Side-chain choices in an antibody Fv designed against ParE

The starting design is an antibody Fv of 233 residues, modelled against the plasmid stabilization system protein ParE with both its heavy chain (HC) and its light chain (LC) at the interface.

Target sequence: MAEKVPHKIIYTQRSLANIRAIRSYLLYKFTQKEVDNLYRLINEFESVVAVFPQLYPLITGSKKVRRAVLSKQLSVFYTFSKDALRIAAILDNRMDNAKWPR

Starting design: VH: EVQLVQSGAEVKKPGSSVKVSCKASGGTSRLYVISWVRQAPGQGLEWMGGIFPRLDATNYAQKFQGRVTITADESTSTAYMELSSLRSEDTAVYYCARVPLSRKGPYIDSWGQGTLVTVSS VL: NFMLTQPHSVSESPGKTVTISCTRSSGSIDSQDVYWYQQRPGSAPTTVIYRNKKRPSGVPDRFSGSIDSSSNSASLTISGLKTEDEADYYCQSYDDEEPIEVFGGGTKLTVL

Folding the sequences together gives this model.
């Protein structure tokens, strides 16, 4: 029996747009250091969930969407199947829950 | 190599609480879960709950929900497990265990030495 | 929610081979990796197999793990048994949906 392989990480169009917007904001208000930290947090998240996708809790009212809080400001929303983990959104923690993916 | 050192043995009366500490030393990554597992005399390993200290995220076994509180202080690399409303069947050795979150998958790579808690009248 | 069932005890002579089974009660054994722990009397457990068949550094290659999908079980196999292998052995897996650890009931290995 072959060992279980890490989940393939797939970004949705929404999540890619979220990253671009956050990156643009950080470069406008701050420096490259903050952008580097954003990518470091995302890379750490990817490494963890590729092998342990059920680690983070389901959001209220969903049977599939999970929320990983990356920092005081940011959360990653994702789902997973047997072989893949789909990043649905990356949102500011102050955003209204009504805008969370379901 | 990570070592987990737990607080010493305790003797408790029924109805009281116990708080066991687990200090990590020699650590490398801050991405890990601390799991708490107990073992009653002559019995098997029983998972109680765990904490992801970086985000203060906890999960508890249903059996202990409402009686167990797991916390962590990342600045001191110490986790705590508090079990309340103790009864004689809570007499056990309590272990903390470290589950690194890496590409190797979530397996326990280090166990504390265990803390004997005896509940007797 | 599932259980992992192990035989209560097994015994075998030095130099021989023993296999300890770990059967998952519901859902597929293939959905989550299986881990194995050795616990000698009076000591904390130690990991002997992770991710079904991998050995941590320092664990002899006479310890091996396997998965049998048809019987919905995992196995720990110890060849060339030594008296120092006398211990309790536990399998463990994770819940499919939450980071919950599920331990088997444990197997006492006696080396006669």
């Amino acid at each position: 029996m072959a060992e279980k392989v890490p989940h393939k990480i797939i970004y949705t169009q929404r999540s890619l747009a979220n990253i671009r917007a956050i990156r643009s904001y950080l470069l406008y208000k701050f420096t490259q250091k903050e952008v580097d930290n954003l990518y470091r947090l995302i890379n750490e998240f990817e490494s963890v969930v590729a092998v342990f996708p059920q680690l983070y809790p389901l959001i209220t009212g969903s049977k599939k969407v999970r929320r990983a809080v990356l920092s005081k400001q940011l959360s990653v929303f994702y789902t997973f199947s047997k072989d893949a983990l789909r990043i649905a959104a990356i949102l500011d923690n102050r955003m209204d829950n009504a805008k969370w993916p379901r | 190599e990570v070592q987990l050192v737990q607080s010493g043995a305790e003797v408790k009366k029924p109805g009281s609480s116990v708080k066991v500490s687990c200090k990590a030393s020699g650590g490398t990554s801050r991405l890990y879960v601390i799991s708490w597992v107990r073992q009653a005399p002559g019995q098997g390993l029983e998972w109680m709950g765990g904490i992801f200290p970086r985000l203060d995220a906890t999960n508890y076994a249903q059996k202990f929900q409402g009686r167990v509180t797991i916390t962590a202080d990342e600045s001191t690399s110490t986790a705590y497990m508090e079990l309340s409303s103790l009864r004689s069947e809570d007499t056990a050795v309590y272990y903390c265990a470290r589950v690194p979150l890496s590409r190797k998958g979530p397996y326990i790579d280090s166990w504390g030495q265990g803390t004997l808690v005896t509940v007797s009248s | 929610n599932f259980m992992l069932t192990q035989p209560h005890s097994v015994s075998e002579s030095p130099g021989k081979t023993v296999t300890i089974s770990c059967t998952r009660s519901s859902g597929s054994i293939d959905s989550q990796d299986v881990y194995w722990y050795q616990q000698r009397p009076g000591s904390a457990p130690t990991t002997v197999i992770y991710r079904n068949k991998k050995r941590p550094s320092g664990v002899p290659d006479r310890f091996s793990g396997s998965i049998d999908s048809s019987s919905n079980s995992a196995s720990l196999t110890i060849s060339g048994l030594k008296t120092e292998d006398e211990a309790d052995y536990y399998c463990q897996s994770y819940d499919d949906e939450e980071p919950i650890e599920v331990f088997g009931g444990g197997t006492k290995l006696t080396v006669l």

Numbering is sequential along each chain and follows no antibody scheme. Binder residues are marked HC or LC, and unmarked residues belong to the target. All structures and binding outcomes here are computed predictions, not measurements.

The third complementarity-determining regions, CDR-H3 and CDR-L3, gather around target Phe52 with HC Leu101, HC Pro106, LC Tyr94 and LC Pro99. Beside them, CDR-H2 covers target Leu55 and Tyr56. Salt bridges join HC Arg54 to target Glu44, LC Lys54 to target Glu3, and LC Glu97 to target Arg66. Each variant is made from, and compared with, the current lead, meaning the best design so far.

1. The mutation HC p.Leu55Asp replaces a CDR-H2 leucine that rests against target Tyr56 and Val69. The variant is flagged as probably binding far more tightly than the starting design, and it becomes the current lead. The aspartate gives up Val69 but still lies against Tyr56 and now hydrogen bonds to it. A polar group able to reach the tyrosine likely suits this site better than hydrocarbon alone.

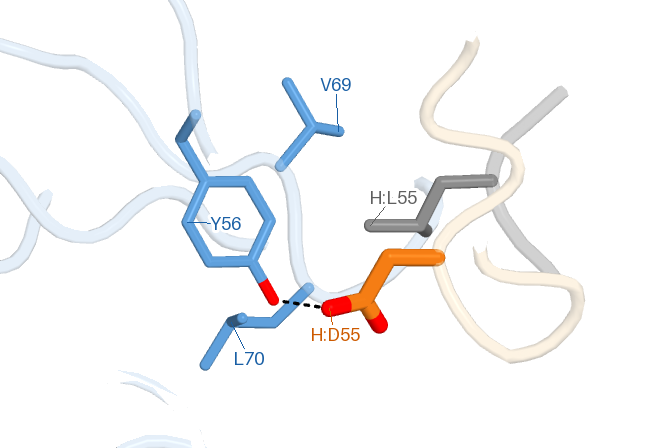
HC p.Leu55Asp is shown with the old side chain in gray, the new one in orange, and target Tyr56, Val69 and Leu70 in blue. Only one of the repeated predictions is pictured each time, with dashes for its possible hydrogen bonds; the description keeps to bonds found in a majority of the models.

2. In CDR-H3, HC p.Gly105Gln changes a glycine that only grazes target Val51. The substitution is predicted to reduce affinity and is set aside. The glutamine finds no lasting partner, while HC Pro106 loses target Phe52 and LC Ser31 loses its backbone hydrogen bond to Lys4. Glycine may permit a loop shape that glutamine adopts less easily.

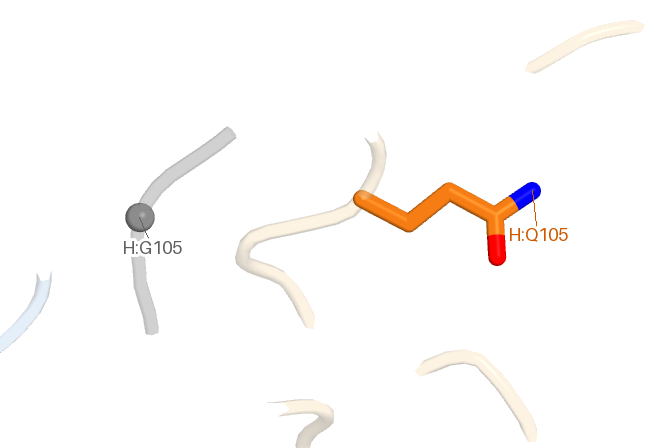
HC p.Gly105Gln is shown with the previous binder superimposed on the new pose.

3. HC p.Arg54Lys exchanges the CDR-H2 arginine that forms a salt bridge with Glu44, on a target helix. There is reason to expect stronger binding, and this variant becomes the current lead. Lysine keeps the bridge and also packs against Glu44, a contact that HC Leu31 relinquishes. The slimmer cation probably fits more closely against the glutamate.

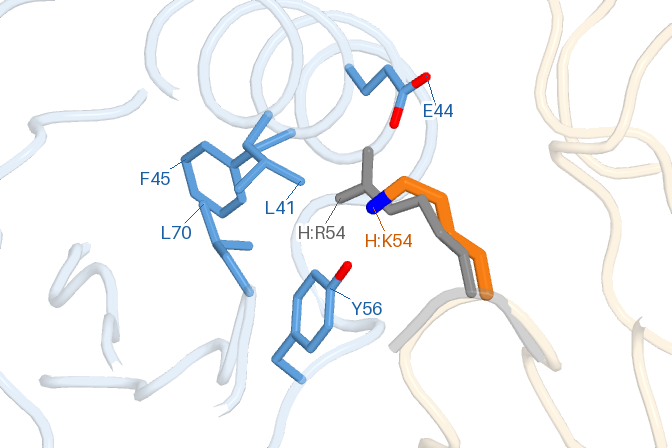
HC p.Arg54Lys appears with target Leu41, Glu44, Phe45, Tyr56 and Leu70.

4. HC p.Asp55Ser alters the aspartate that packs against and hydrogen bonds to target Tyr56. Predicted engagement of the target wanes, so aspartate stays. Serine makes no steady contact, and HC Lys54 stops packing against Glu44. Polarity alone seems insufficient, presumably because serine is too short to reach the tyrosine.

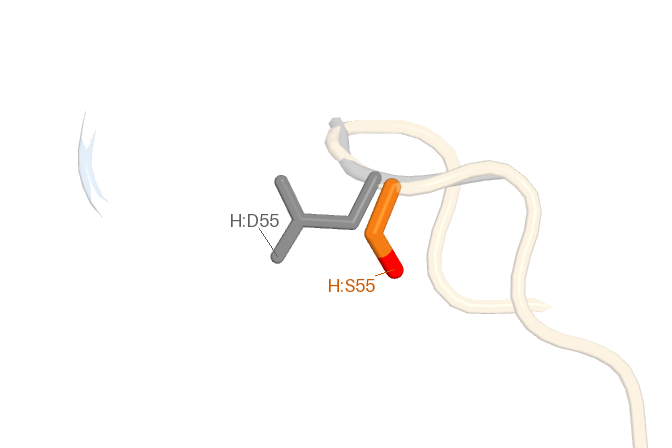
HC p.Asp55Ser is shown with the previous binder overlaid on the new pose.

5. LC p.Lys53Thr changes a CDR-L2 lysine with no persistent target contact. Predicted binding is probably indistinguishable from that of the current lead, which is retained. Threonine just brushes target Glu3, and a salt bridge between HC Arg30 and Glu44 disappears. The position is likely too peripheral for either side chain to contribute much.

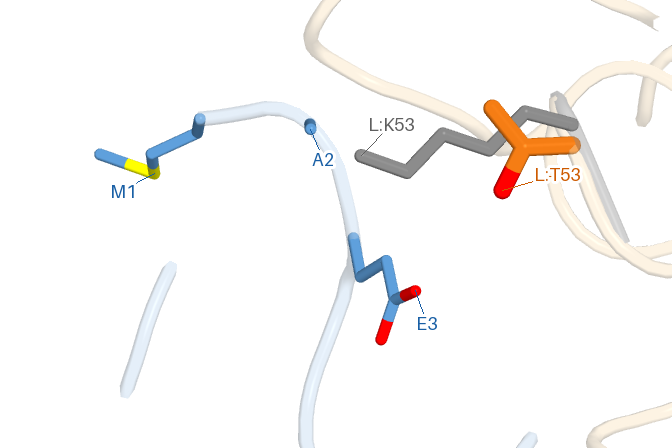
LC p.Lys53Thr appears with target Met1, Ala2 and Glu3.

6. In CDR-L3, LC p.Glu98Ser replaces a glutamate in marginal contact with target Gln54. The substitution is computed to be neutral for affinity and is not kept. Serine touches Gln54 just as lightly, although HC Ala57 loses contact with Tyr56. The negative charge here appears dispensable.

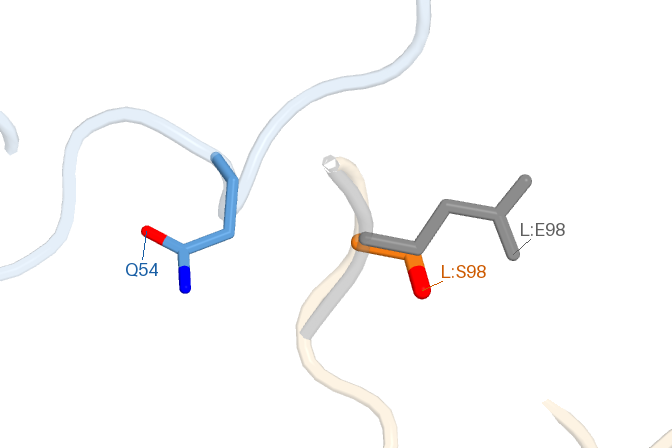
LC p.Glu98Ser is drawn beside target Gln54.

7. HC p.Asn59Asp changes a CDR-H2 asparagine that skims target Leu55. Binding is expected to be far weaker, and asparagine is retained. The variant cannot be placed reliably on the target, so no contacts explain the result. One possibility is the cost of stripping water from a charge beside a hydrophobic residue.

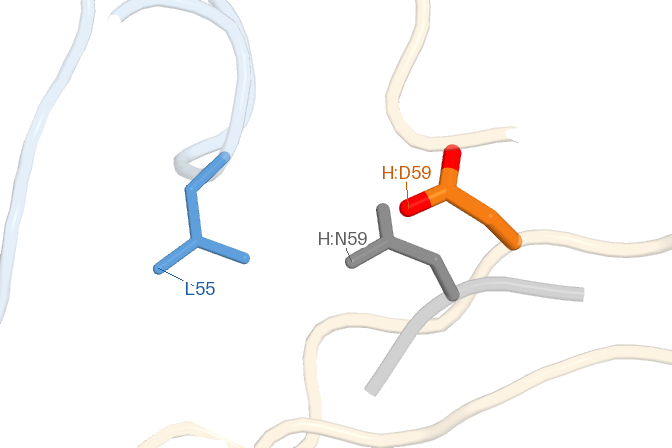
HC p.Asn59Asp is drawn with target Leu55.

8. HC p.Ala57Phe enlarges a CDR-H2 alanine that sits against target Tyr56. Modelled engagement weakens, and the current lead stands. The ring touches target Leu55, Tyr56 and Pro57, but both HC Phe52 and HC Asp55 cease to pack against Tyr56. A bulky, rigid group probably gains its contacts at its neighbours' expense.

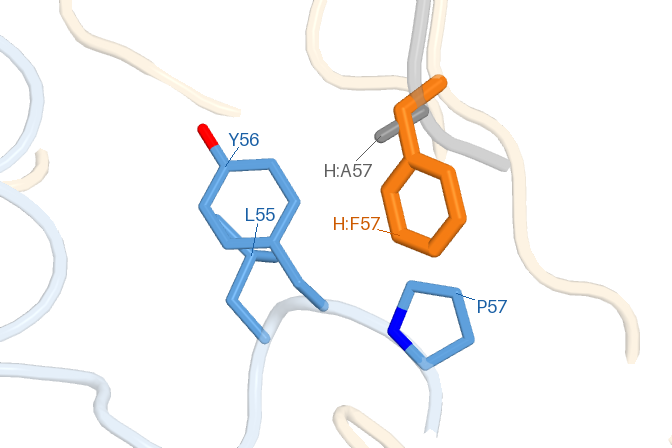
HC p.Ala57Phe appears with target Leu55, Tyr56 and Pro57.

9. HC p.Pro106Trp replaces the CDR-H3 proline that lies against target Phe52. The prediction flags much looser binding, so proline stays. Tryptophan reaches both Val51 and Phe52, but HC Leu101 loses target Phe52 and HC Arg30 loses its bridge to Glu44. The large indole may crowd the hydrophobic cluster, and removing proline may also relax the loop.

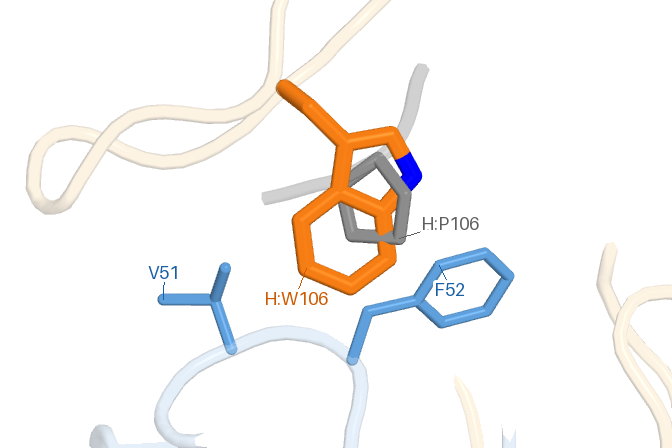
HC p.Pro106Trp is shown with target Val51 and Phe52.

10. HC p.Asp55Asn puts an amide in place of the carboxylate that hydrogen bonds to target Tyr56. The substitution leaves predicted affinity about the same, and aspartate is retained. Asparagine preserves both the bond and the packing, although HC Arg30 and HC Lys54 rearrange their contacts around Arg40 and Glu44. Taken with leucine and serine, this suggests that the position needs a hydrogen bond at a suitable reach, with or without a charge.

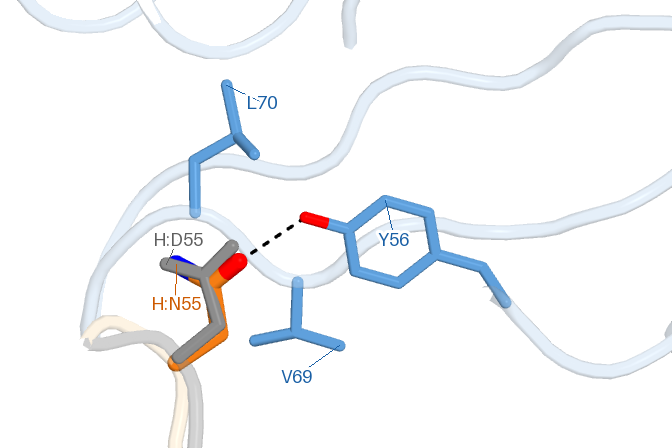
HC p.Asp55Asn appears with target Tyr56, Val69 and Leu70.

11. In CDR-L1, LC p.Gln32Ser changes a glutamine that hydrogen bonds to target Gln54. There is reason to expect weaker binding, and the mutation is dropped. Serine merely grazes Lys4. Elsewhere, HC Leu101 gains target Leu55, HC Phe52 loses Val48, and HC Arg30 parts from Arg40 and Glu44. The shorter reach is a plausible cause, though these wider shifts may contribute.

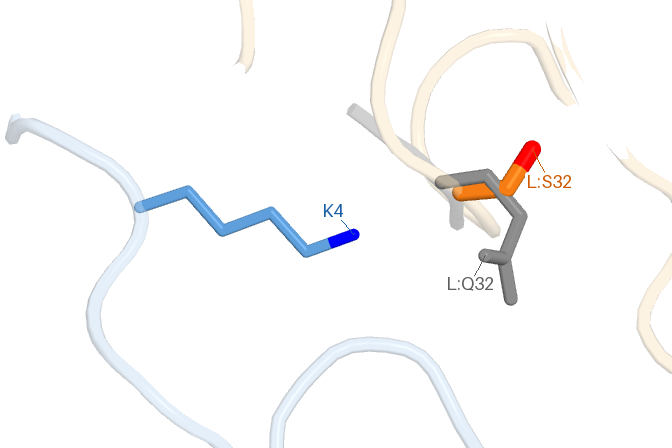
LC p.Gln32Ser is shown with target Lys4, the previous binder being superimposed on the new pose.

12. HC p.Ala57Arg replaces the alanine resting against target Tyr56. Predicted engagement persists essentially unchanged, and the current lead stands. Arginine hydrogen bonds to the backbone of target Leu55 and packs against Pro57, while HC Phe52, HC Lys54 and HC Asp55 lose packing against Val48, Glu44 and Tyr56, respectively. The gains and losses likely cancel.

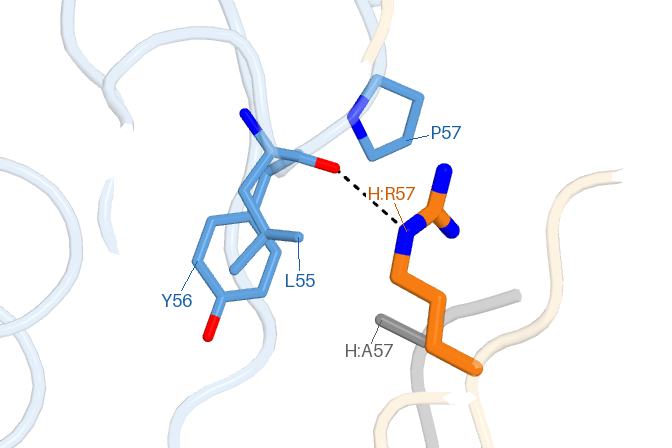
HC p.Ala57Arg is drawn with target Leu55, Tyr56 and Pro57.

13. LC p.Glu97Gln alters a CDR-L3 glutamate that holds target Arg66 through a salt bridge and a backbone hydrogen bond. The variant is predicted to bind about as tightly as the current lead and is not adopted. Glutamine keeps the backbone bond and replaces the bridge with another hydrogen bond. A neutral polar partner apparently serves Arg66 about as well as a charged one.

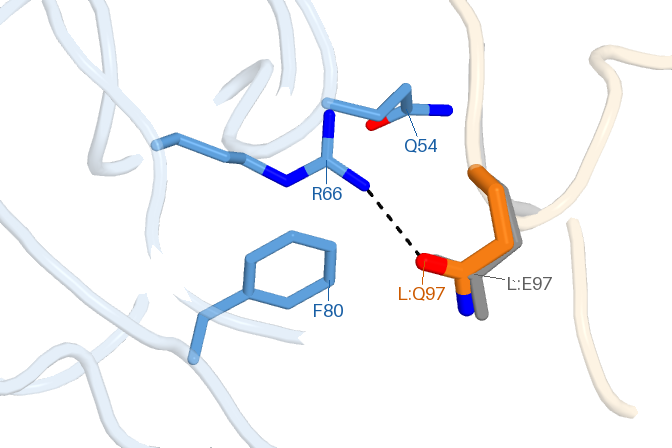
LC p.Glu97Gln appears with target Gln54, Arg66 and Phe80.

14. In CDR-H1, HC p.Val33Phe changes a valine in slight contact with target Leu55. The substitution reduces computed affinity, so valine stays. Phenylalanine packs against that leucine, but HC Ala57 loses Tyr56. The added bulk may disturb the seating of the adjacent CDR-H2.

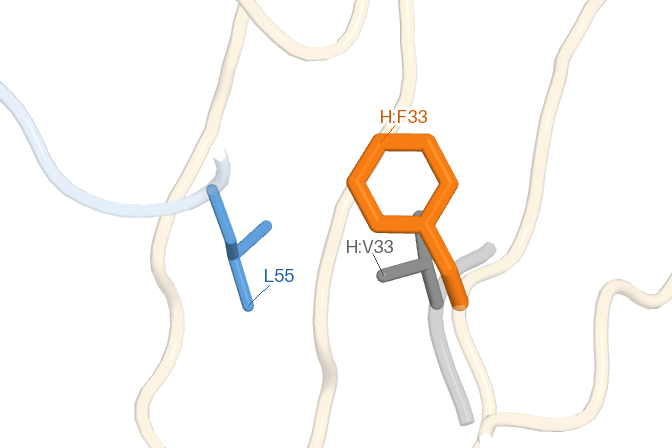
HC p.Val33Phe is drawn beside target Leu55.

15. LC p.Ser31Glu replaces a CDR-L1 serine whose backbone hydrogen bonds to target Lys4. Binding is expected to be neither stronger nor weaker, and serine is retained. Glutamate keeps that bond and adds a salt bridge to Lys82, while LC Gln32 loses its hydrogen bond to Gln54. One polar interaction may simply offset the other.

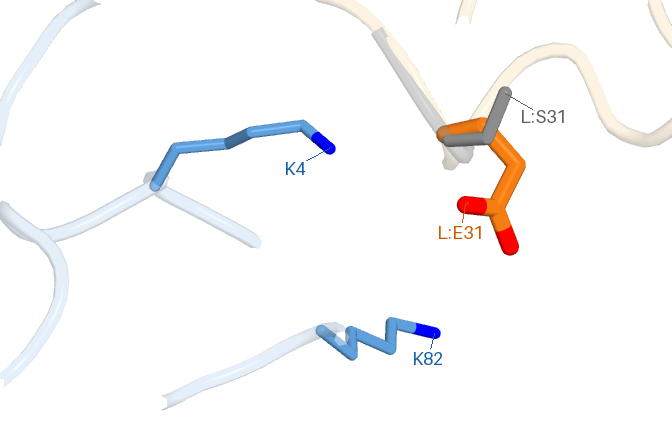
LC p.Ser31Glu is shown with target Lys4 and Lys82.

16. LC p.Asp96Asn changes a CDR-L3 aspartate that lightly touches target Gln54 and Phe80. Engagement wanes in the model, and the variant is set aside. Asparagine still brushes Gln54, and HC Leu101 gains target Leu55. However, LC Pro99 loses that leucine, and the bridges from LC Glu97 to Arg66 and HC Arg30 to Glu44 disappear. The aspartate may act indirectly, by keeping its loop in position.

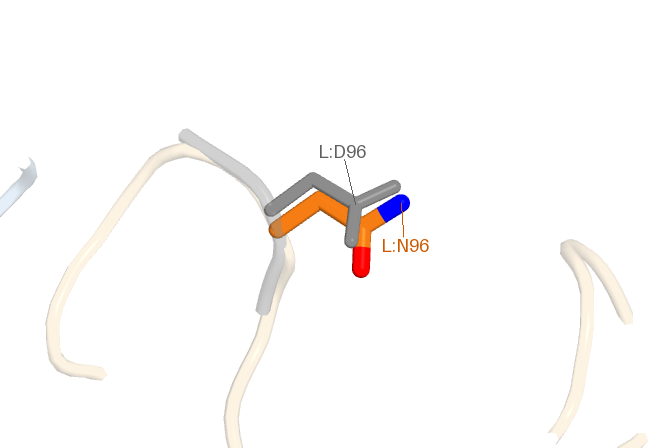
LC p.Asp96Asn is shown with the previous binder overlaid on the new pose.

17. HC p.Leu31Tyr replaces a CDR-H1 leucine that, in the current lead, packs against target Val48. The variant is flagged as probably binding far more loosely, so leucine stays. Tyrosine instead lies against Glu44 and hydrogen bonds to it, and HC Ala57 loses Tyr56. The new polar contact seems a poor exchange for an aliphatic fit against the helix.

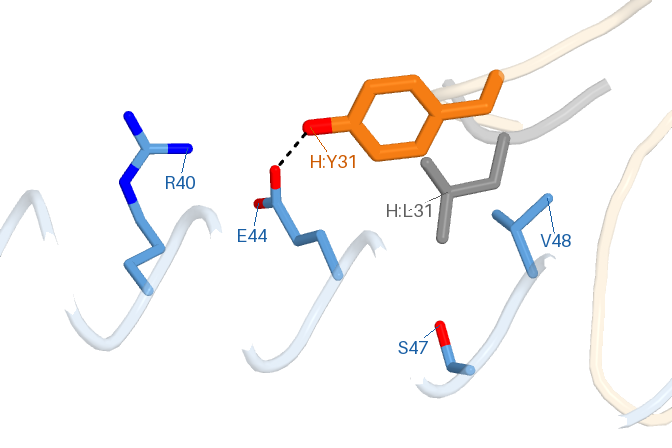
HC p.Leu31Tyr appears with target Arg40, Glu44, Ser47 and Val48.

18. HC p.Ala57Val puts a branched side chain in place of the alanine touching target Tyr56. The substitution is predicted to enhance affinity, and the variant becomes the current lead. Valine packs against the same tyrosine, while HC Phe52 loses contact with it. The contacts alone do not explain the gain, but valine may fill the space more fully than alanine without displacing HC Asp55, whose packing is lost with phenylalanine or arginine here.

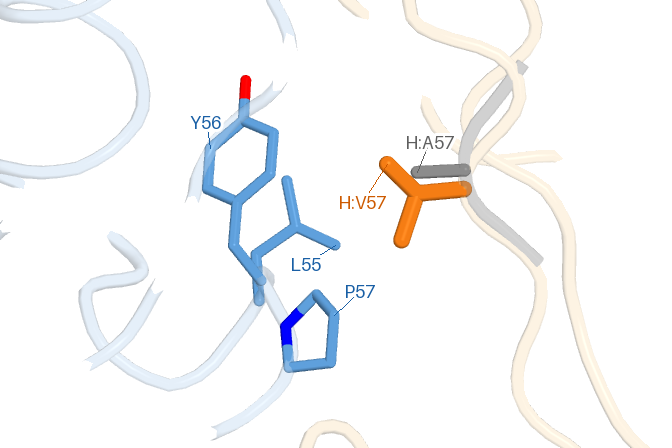
HC p.Ala57Val is drawn with target Leu55, Tyr56 and Pro57.

The best design overall carries HC p.Arg54Lys, HC p.Leu55Asp and HC p.Ala57Val, all in CDR-H2. It is predicted to bind far better than the starting design, and its interface is modelled with confidence.

Final design: VH: EVQLVQSGAEVKKPGSSVKVSCKASGGTSRLYVISWVRQAPGQGLEWMGGIFPKDDVTNYAQKFQGRVTITADESTSTAYMELSSLRSEDTAVYYCARVPLSRKGPYIDSWGQGTLVTVSS VL: NFMLTQPHSVSESPGKTVTISCTRSSGSIDSQDVYWYQQRPGSAPTTVIYRNKKRPSGVPDRFSGSIDSSSNSASLTISGLKTEDEADYYCQSYDDEEPIEVFGGGTKLTVL

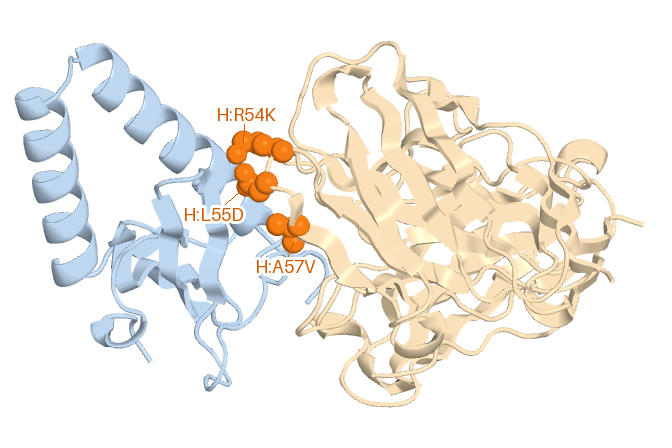
The final complex is shown with the target in pale blue, the binder in pale orange, and side chains that differ from the start as orange spheres.

Against ParE, the predictions favor a close hydrophobic fit over target Val48, Phe52 and Leu55, supplied by HC Leu31, HC Phe52, HC Leu101, HC Pro106, LC Tyr94 and LC Pro99. At target Tyr56, they favor a hydrogen-bonding aspartate or asparagine at HC position 55, together with a compact valine at HC position 57. Opposite target Glu44, lysine is preferred to arginine at HC position 54. The light chain adds polar contacts to target Glu3, Lys4, Gln54 and Arg66, the last of which accepts either glutamate or glutamine at LC position 97.

The predictions disfavor the aromatic replacements tried at HC positions 31, 33, 57 and 106, even though these make new contacts. They also disfavor shortening HC Asp55 or LC Gln32 to serine. HC Gly105, HC Asn59 and LC Asp96 are best preserved despite their slight contact with the target, and at the latter two even an exchange between amide and acid lowers predicted affinity.